# Mutating a minibinder against a Hymenobacter AraC family regulator

The target is an AraC family transcriptional regulator from Hymenobacter sp.

Target sequence: MPTASAPPADHTPPAEPEQLRQWQEVALPHLSDIQFGPAELARLLALSERTLYRRLGELAGLTPAAWLRELRLDYARRLLEDGRFSTVSEVAHACGFATAKHFGTLYTERFGRKPSDYRT

Starting binder: MTIQELFVEMAERVEFPNVRELRRYERGILGAVQRMKDDGSLPERNERAIRELRRILRRKLKEVERRERAAQ

Modelled complex:
Amino acid sequence: MPTASAPPADHTPPAEPEQLRQWQEVALPHLSDIQFGPAELARLLALSERTLYRRLGELAGLTPAAWLRELRLDYARRLLEDGRFSTVSEVAHACGFATAKHFGTLYTERFGRKPSDYRT
Amino acid sequence: MTIQELFVEMAERVEFPNVRELRRYERGILGAVQRMKDDGSLPERNERAIRELRRILRRKLKEVERRERAAQ
Repeated sequence: MPTASAPPADHTPPAEPEQLRQWQEVALPHLSDIQFGPAELARLLALSERTLYRRLGELAGLTPAAWLRELRLDYARRLLEDGRFSTVSEVAHACGFATAKHFGTLYTERFGRKPSDYRT
Repeated sequence: MTIQELFVEMAERVEFPNVRELRRYERGILGAVQRMKDDGSLPERNERAIRELRRILRRKLKEVERRERAAQ
């Protein structure tokens, strides 16, 4: 039985979970910069913005802006669970959110739990 | 551990391809510190961490500048 037939179009290679991890490592130190967005990420990765959009769509099913927001929220959750930081405002700013209030709204919508609840 | 200690640790690990990206990173980190000062959440002794952060970035700036000259 020949298996050399063309595989379904759009099948992604097995190395792609490692690629997302590597891109997360590249982005992580920049998350505190509120102005770090899709164009800046593309530049760091030496990709056009169009290629970045296509690749993140393939790898994660997200636009670059949505992927960065998810990364920021996931990082914020880890910081809150760690419990080492003094205030919710510190966590928000470390993750590139302009205000603790807006961060709290986005976090609660995403995870169903208020950032302040980790401190009680 | 404090947020300033995290910023210092992260700065040690970052590689910058050129001066523009180093300056962007510096502005981002200092902007975060300023926002924490503005809302009153900044812990004591942040000036020590800021000095250390600037020392690291100045060292890396010299490294990036050297690399850019060698590429000409």

All structures and binding effects here are computed, and only experiments could confirm them.

1. What happens when a loop proline in the binder becomes alanine, P43A? The variant is predicted to bind more weakly than the starting design. Neither settles into a reliable position on the target, so there are no contacts to explain the difference. Proline restricts the backbone, and alanine may leave the loop floppier.

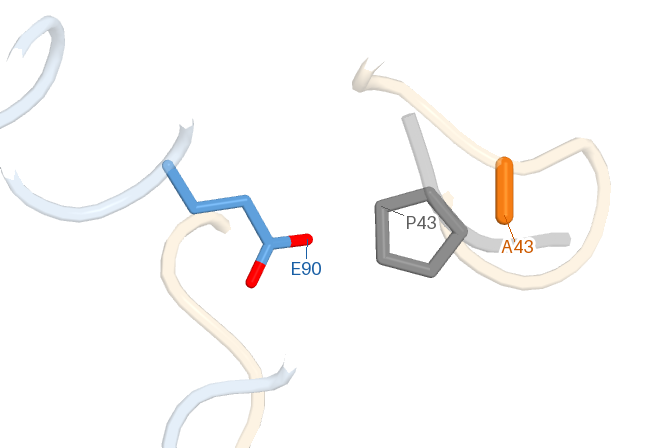
P43A near the target's E90, with the old side chain in gray, the new one in orange and target residues in blue. Throughout, dashed lines are the polar contacts of just the one model drawn; a bond that most other predictions lack is treated as absent in the text.

2. How does R35S, in the binder's second helix, fare? It is predicted to bind more weakly. A long, positively charged side chain gives way to a short, neutral one, but with no dependable placement before or after, the loss can't be tied to a particular contact.

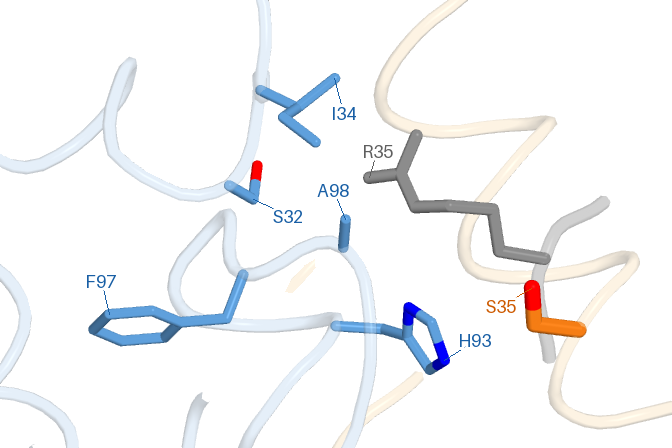
R35S with the target's S32, I34, H93, F97 and A98.

3. What about G28N, earlier in the same helix? Predicted binding is weaker. Asparagine adds a polar side chain where glycine has none, yet the binder's position remains uncertain and the cause is unclear. The starting design is still the current lead.

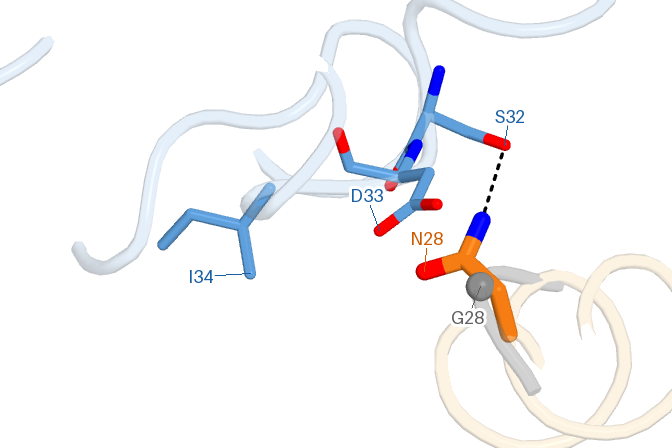
G28N beside the target's S32, D33 and I34.

4. Does swapping a side chain for its isomer, I29L, matter? This variant is predicted to bind much more tightly and becomes the current lead. The binder now takes up a well-defined position, although L29 itself only grazes the target's S32. So faint a contact hardly explains the gain. Leucine branches farther from the backbone than isoleucine and suits helices better, so it may help the second helix present its other side chains.

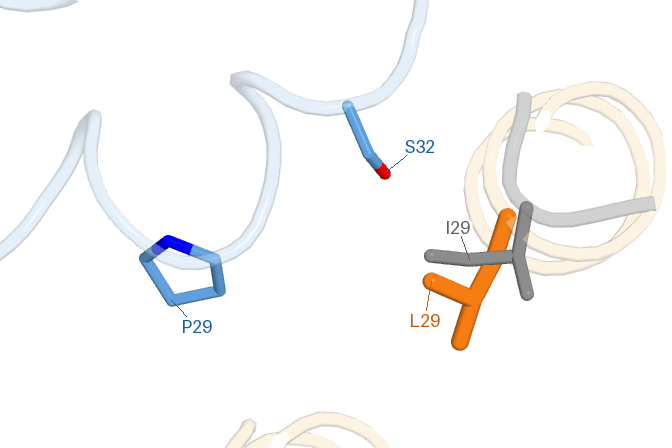
I29L with the target's P29 and S32.

5. What comes of F7Y + A32F + D39E? The trio is predicted to bind much more weakly, and the placement becomes unreliable. In the current lead, the binder's F7 rests against the target's S32 and A94, its A32 also meets that serine, and its D39 hydrogen-bonds to the target's H93. All three replacements are larger, so crowding is plausible, but none can be singled out.

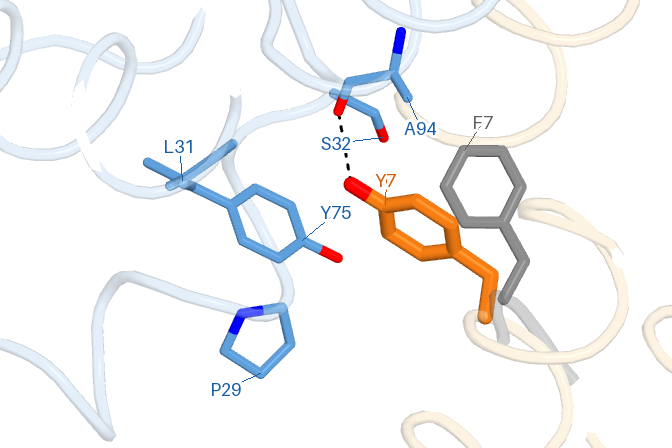
F7Y among the target's P29, L31, S32, Y75 and A94.

6. How does the binder take I3T + R24W + S41T? Predicted binding is much weaker, with no clear docking position. The binder's I3 normally nestles among the target's F85, E90, V91 and A94, a largely nonpolar patch that a smaller, polar threonine would probably cover less well. The other mutations alter the binder's R24, which lies against the target's R43, and its S41, which touches the target's T87. Either could contribute.

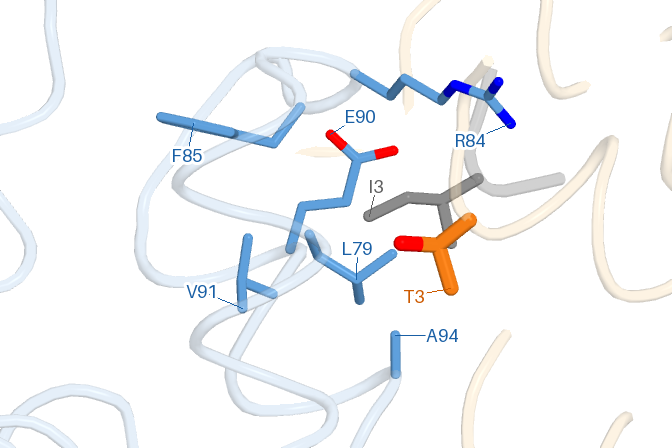
I3T with the target's L79, R84, F85, E90, V91 and A94, the variant overlaid on the earlier design's pose.

7. And I3S + R35H? The pair is predicted to bind much more weakly and has no trustworthy placement. Serine offers the nonpolar patch even less than threonine does. Meanwhile, the binder's R35 in the current lead hydrogen-bonds to the backbone of the target's S32 and lies along its I34 and H93, a span that histidine may be too short to cover.

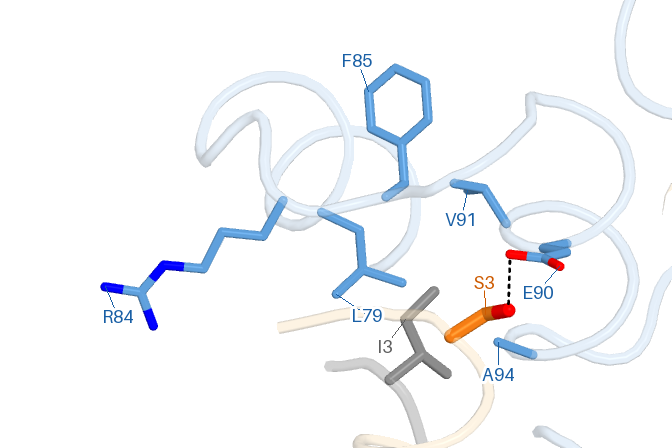
I3S facing the target's L79, R84, F85, E90, V91 and A94.

8. What if two binder arginines turn nonpolar, R24V + R35M? The result is predicted to bind much more weakly, without a settled position. Valine removes a positive charge from beside the target's R43, which might seem helpful, but it also removes the long side chain resting there. Methionine keeps much of the length of the binder's R35 but cannot donate its hydrogen bond to the target's backbone. The two effects can't be separated.

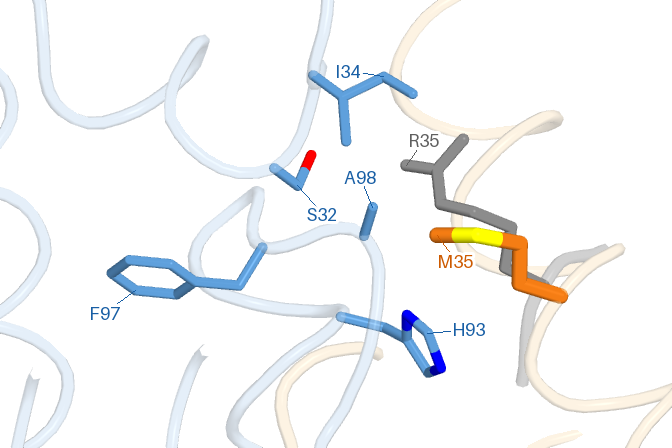
R35M with the target's S32, I34, H93, F97 and A98, the variant superimposed on the earlier design's pose.

9. Where does Q4M + N46D, in the first and third helices, take the design? It is predicted to bind much more tightly, and both mutations enter the current lead. The contacts don't explain why. The binder's Q4 hydrogen-bonded to the target's E90, whereas M4 has no lasting contact. Its N46 had none either, and D46 now puts a negative charge near that same glutamate. The binder's D39 also stops packing against the target's H93, though it still hydrogen-bonds there and to the target's S89. The benefit may lie in the binder's own fold or seating.

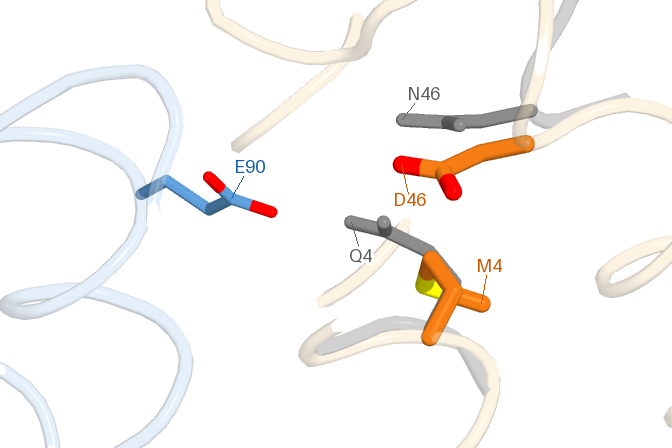
N46D and Q4M around the target's E90.

10. What is the effect of M1Q + F7R? Predicted binding is much weaker, and the binder's position is no longer dependable. Its M1 only brushes the target's R84, so the first mutation has little contact to disturb. F7R is the likelier culprit, since it puts a charge where a nonpolar ring sits against the target's S32 and A94.

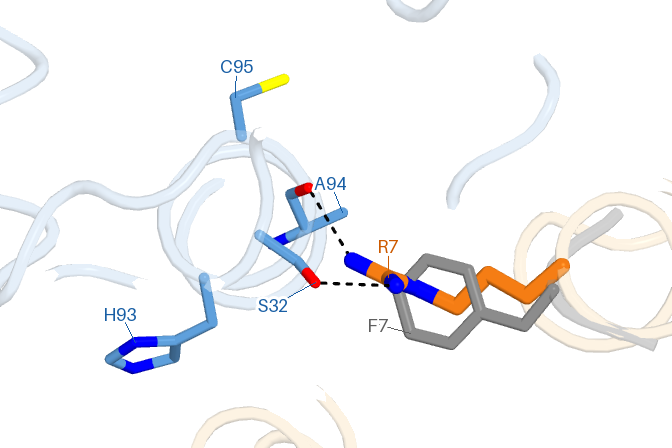
F7R near the target's S32, H93, A94 and C95.

11. How about F7M + D39F? This variant is predicted to bind much more weakly and cannot be placed reliably. Methionine keeps binder position 7 nonpolar but gives up the flat ring. At position 39, phenylalanine cannot make the hydrogen bonds that aspartate forms with the target's S89 and H93. Either change could be responsible.

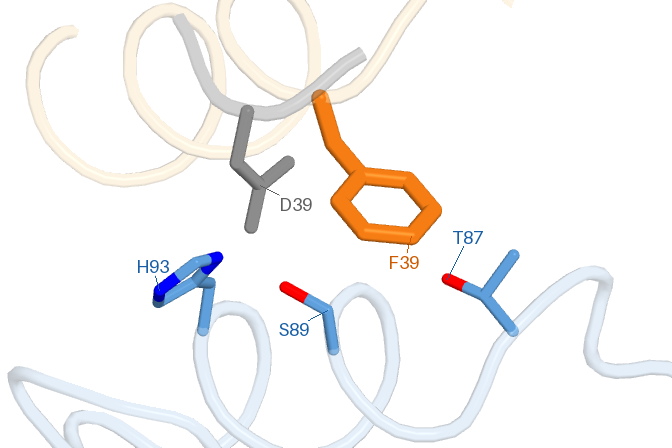
D39F beside the target's T87, S89 and H93.

12. What does Y25W + D39S bring? It is predicted to bind much more weakly, though it keeps a defined position. Like the tyrosine before it, the binder's W25 rests on the target's P29 and H30, and it adds a hydrogen bond to that proline's backbone. The binder's S39 still bonds to the target's S89 but no longer to H93. Elsewhere, the binder's M10 leaves the target's L28, and its S41 leaves the target's T87. The new bond apparently doesn't make up for these losses.

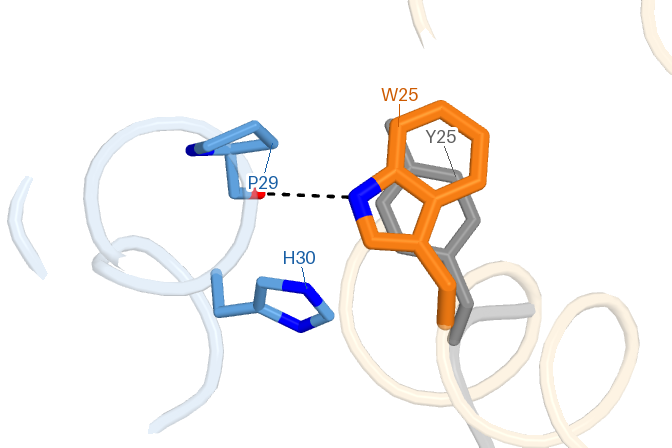
Y25W against the target's P29 and H30.

13. What follows from changing charges with E21K + M36D? Predicted binding is much weaker, with no secure placement. The binder's E21 forms a salt bridge with the target's R43, and lysine would turn that attraction into repulsion. Its M36 lies across the target's E90, H93 and A94, where aspartate would offer less nonpolar surface and bring a negative charge near the glutamate. Both are plausible causes.

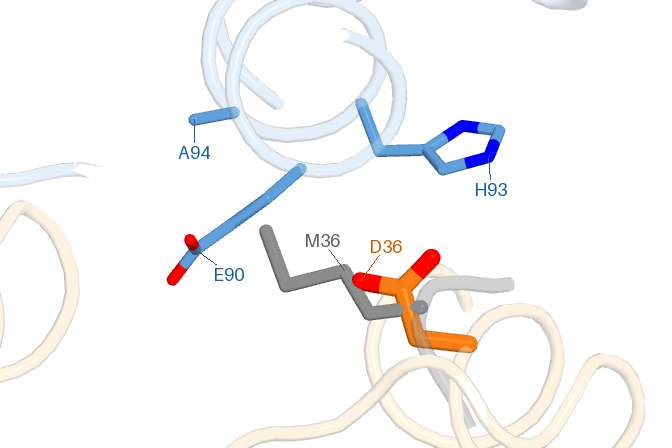
M36D with the target's E90, H93 and A94, the variant overlaid on the earlier design's pose.

14. How does F7E + E21H + D39E compare with the current lead? It is predicted to bind much more weakly, and its position is uncertain. Glutamate puts a charge in the nonpolar seat of the binder's F7, and histidine cannot keep the salt bridge to the target's R43. D39E preserves the charge, but its extra length may misalign the bonds to the target's S89 and H93.

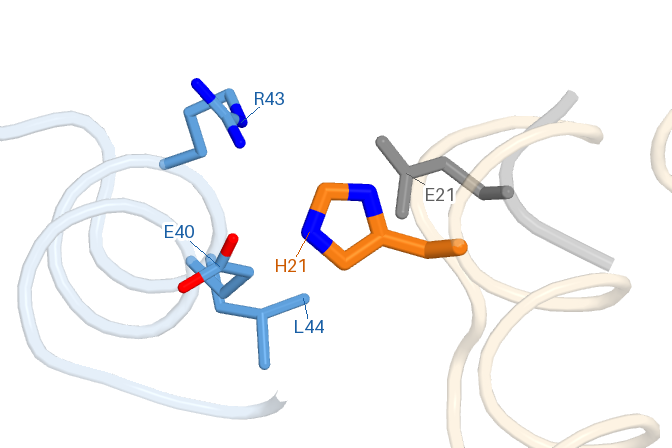
E21H near the target's E40, R43 and L44.

15. What do M1Q + L30F + I50V do together? They are predicted to bind more tightly, and all three pass into the current lead. The binder's Q1 skims the target's R84 just as methionine did, while positions 30 and 50, in the second and third helices, have no consistent target contact before or after. The binder's S41 and P43 move off the target's T87 and S86, respectively. None of this accounts for the gain, which might come from packing within the binder. That M1Q is tolerated here adds to the suspicion of F7R in round 10.

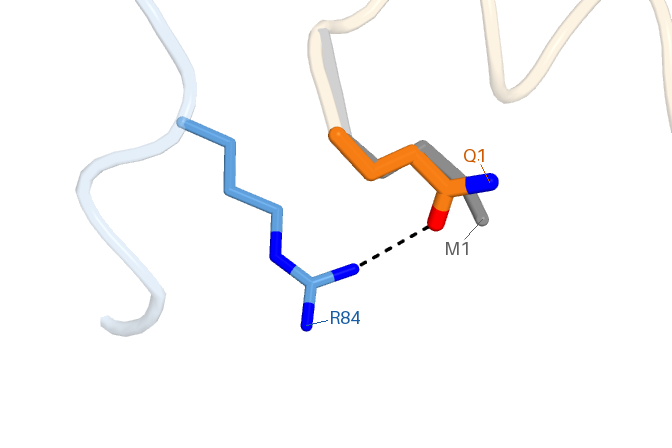
M1Q next to the target's R84.

16. How does M10Q + R24A play out? The pair is predicted to bind much more weakly. The binder's M10 covers the target's L28 and P29, whereas glutamine keeps the proline contact, loses the leucine and hydrogen-bonds to the target's Y75. The binder's A24 no longer reaches the target's R43 and only grazes its D33. Lost packing may outweigh both the new bond and the relief from neighboring positive charges.

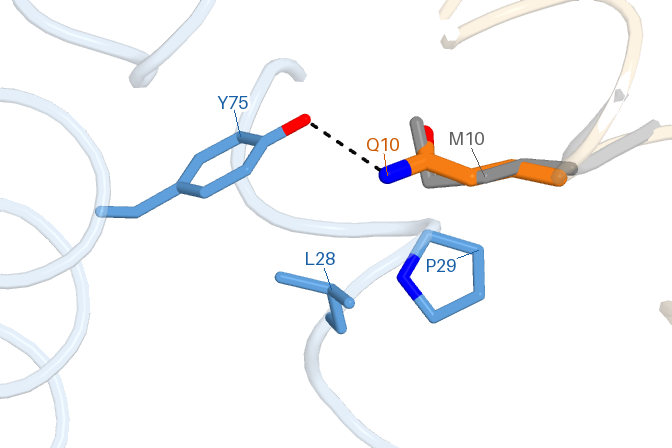
M10Q with the target's L28, P29 and Y75.

17. What happens with D39E + P43D + R45F? Predicted binding is much weaker, and no reliable placement remains. In the current lead, the binder's D39 hydrogen-bonds to the target's H93, its P43 rests on the target's E90, and its R45 hydrogen-bonds to the target's S86. The mutations lengthen the first side chain, set an acid beside an acid and remove a hydrogen-bond donor. Any of these could matter.

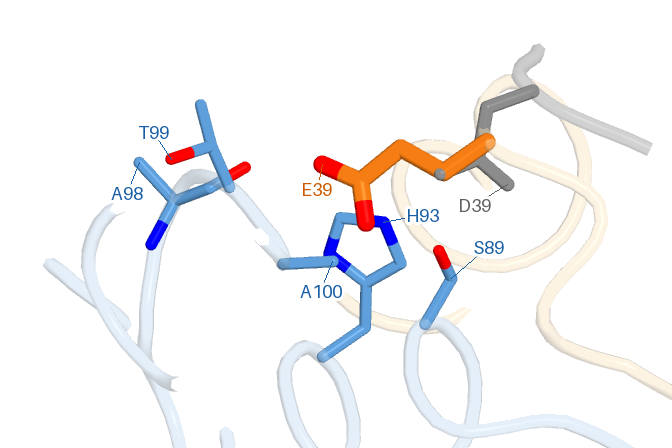
D39E with the target's S89, H93, A98, T99 and A100, the variant superimposed on the earlier design's pose.

18. What about L29I + D46L? It is predicted to bind much more weakly. Either residue at binder position 29 makes only faint contact with the target's S32. L46 removes the negative charge near the target's E90 but gains no stable contact, and the binder's neighboring R45 loses its hydrogen bond to the target's S86. Undoing round 4 probably contributes, though D46L may too.

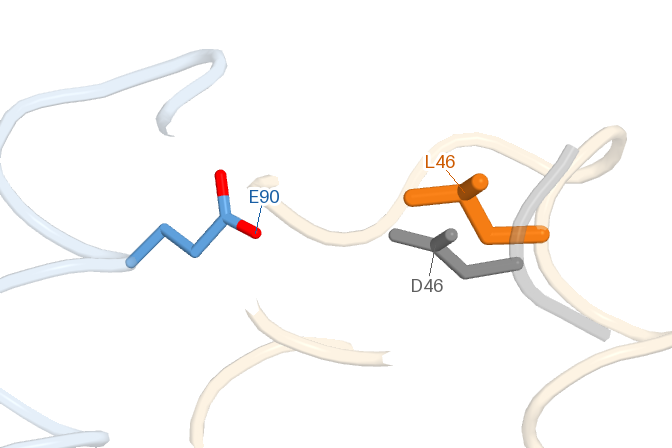
D46L near the target's E90.

19. How does I3W, in the first helix, fare? It is predicted to bind much more weakly. The binder's I3 fits against the target's L79, F85, E90, V91 and A94. Tryptophan gains a hydrogen bond to the backbone of the target's R84 but loses touch with L79 and V91. With only one mutation, the effect belongs to this position, where the broad ring seems unable to settle in as isoleucine does.

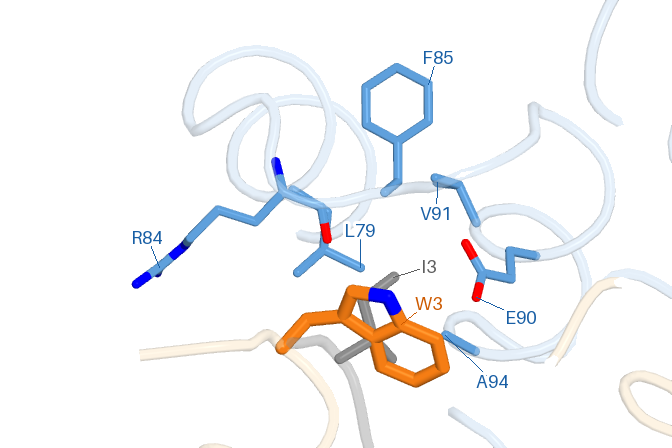
I3W among the target's L79, R84, F85, E90, V91 and A94.

The best design overall comes from round 15. It carries M1Q + Q4M + I29L + L30F + N46D + I50V, has a confidently modelled interface and is predicted to bind much more tightly than the starting design.

Final binder: QTIMELFVEMAERVEFPNVRELRRYERGLFGAVQRMKDDGSLPERDERAVRELRRILRRKLKEVERRERAAQ

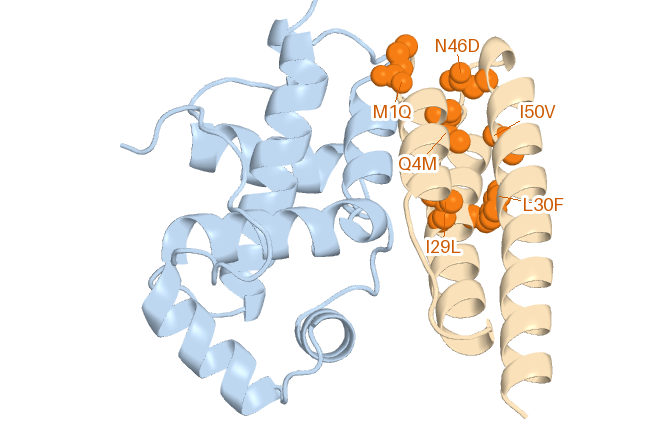
The final complex, with the target in pale blue, the binder in pale orange and side chains that differ from the start as orange spheres.

So what does this target want? The predictions favor a nonpolar center, with a medium-sized aliphatic residue at binder position 3 filling the patch around the target's L79, F85, V91 and A94. The binder's F7 and M36 extend that coverage over the target's A94, while its small A32 sits against the target's S32. Its M10, V14 and Y25 gather around the target's P29.

Around this center, the predictions favor an acid at binder position 21 for the target's R43, arginine at 35 for the backbone of the target's S32, aspartate at 39 for the target's H93 and arginine at 45 for the target's S86. Most of these preferences rest on combined mutations, so they are tentative. Leucine at binder position 29 has direct support, despite its minimal contact.

The predictions argue against polar or oversized residues at binder position 3, charges at 7 or 36, and giving up nonpolar packing for a new hydrogen bond. Nor do they reward the variants that remove the like charges at binder positions 24 and 46. Every predicted gain comes from residues with little direct hold on the target, which suggests keeping the main contacts and varying the positions that support them.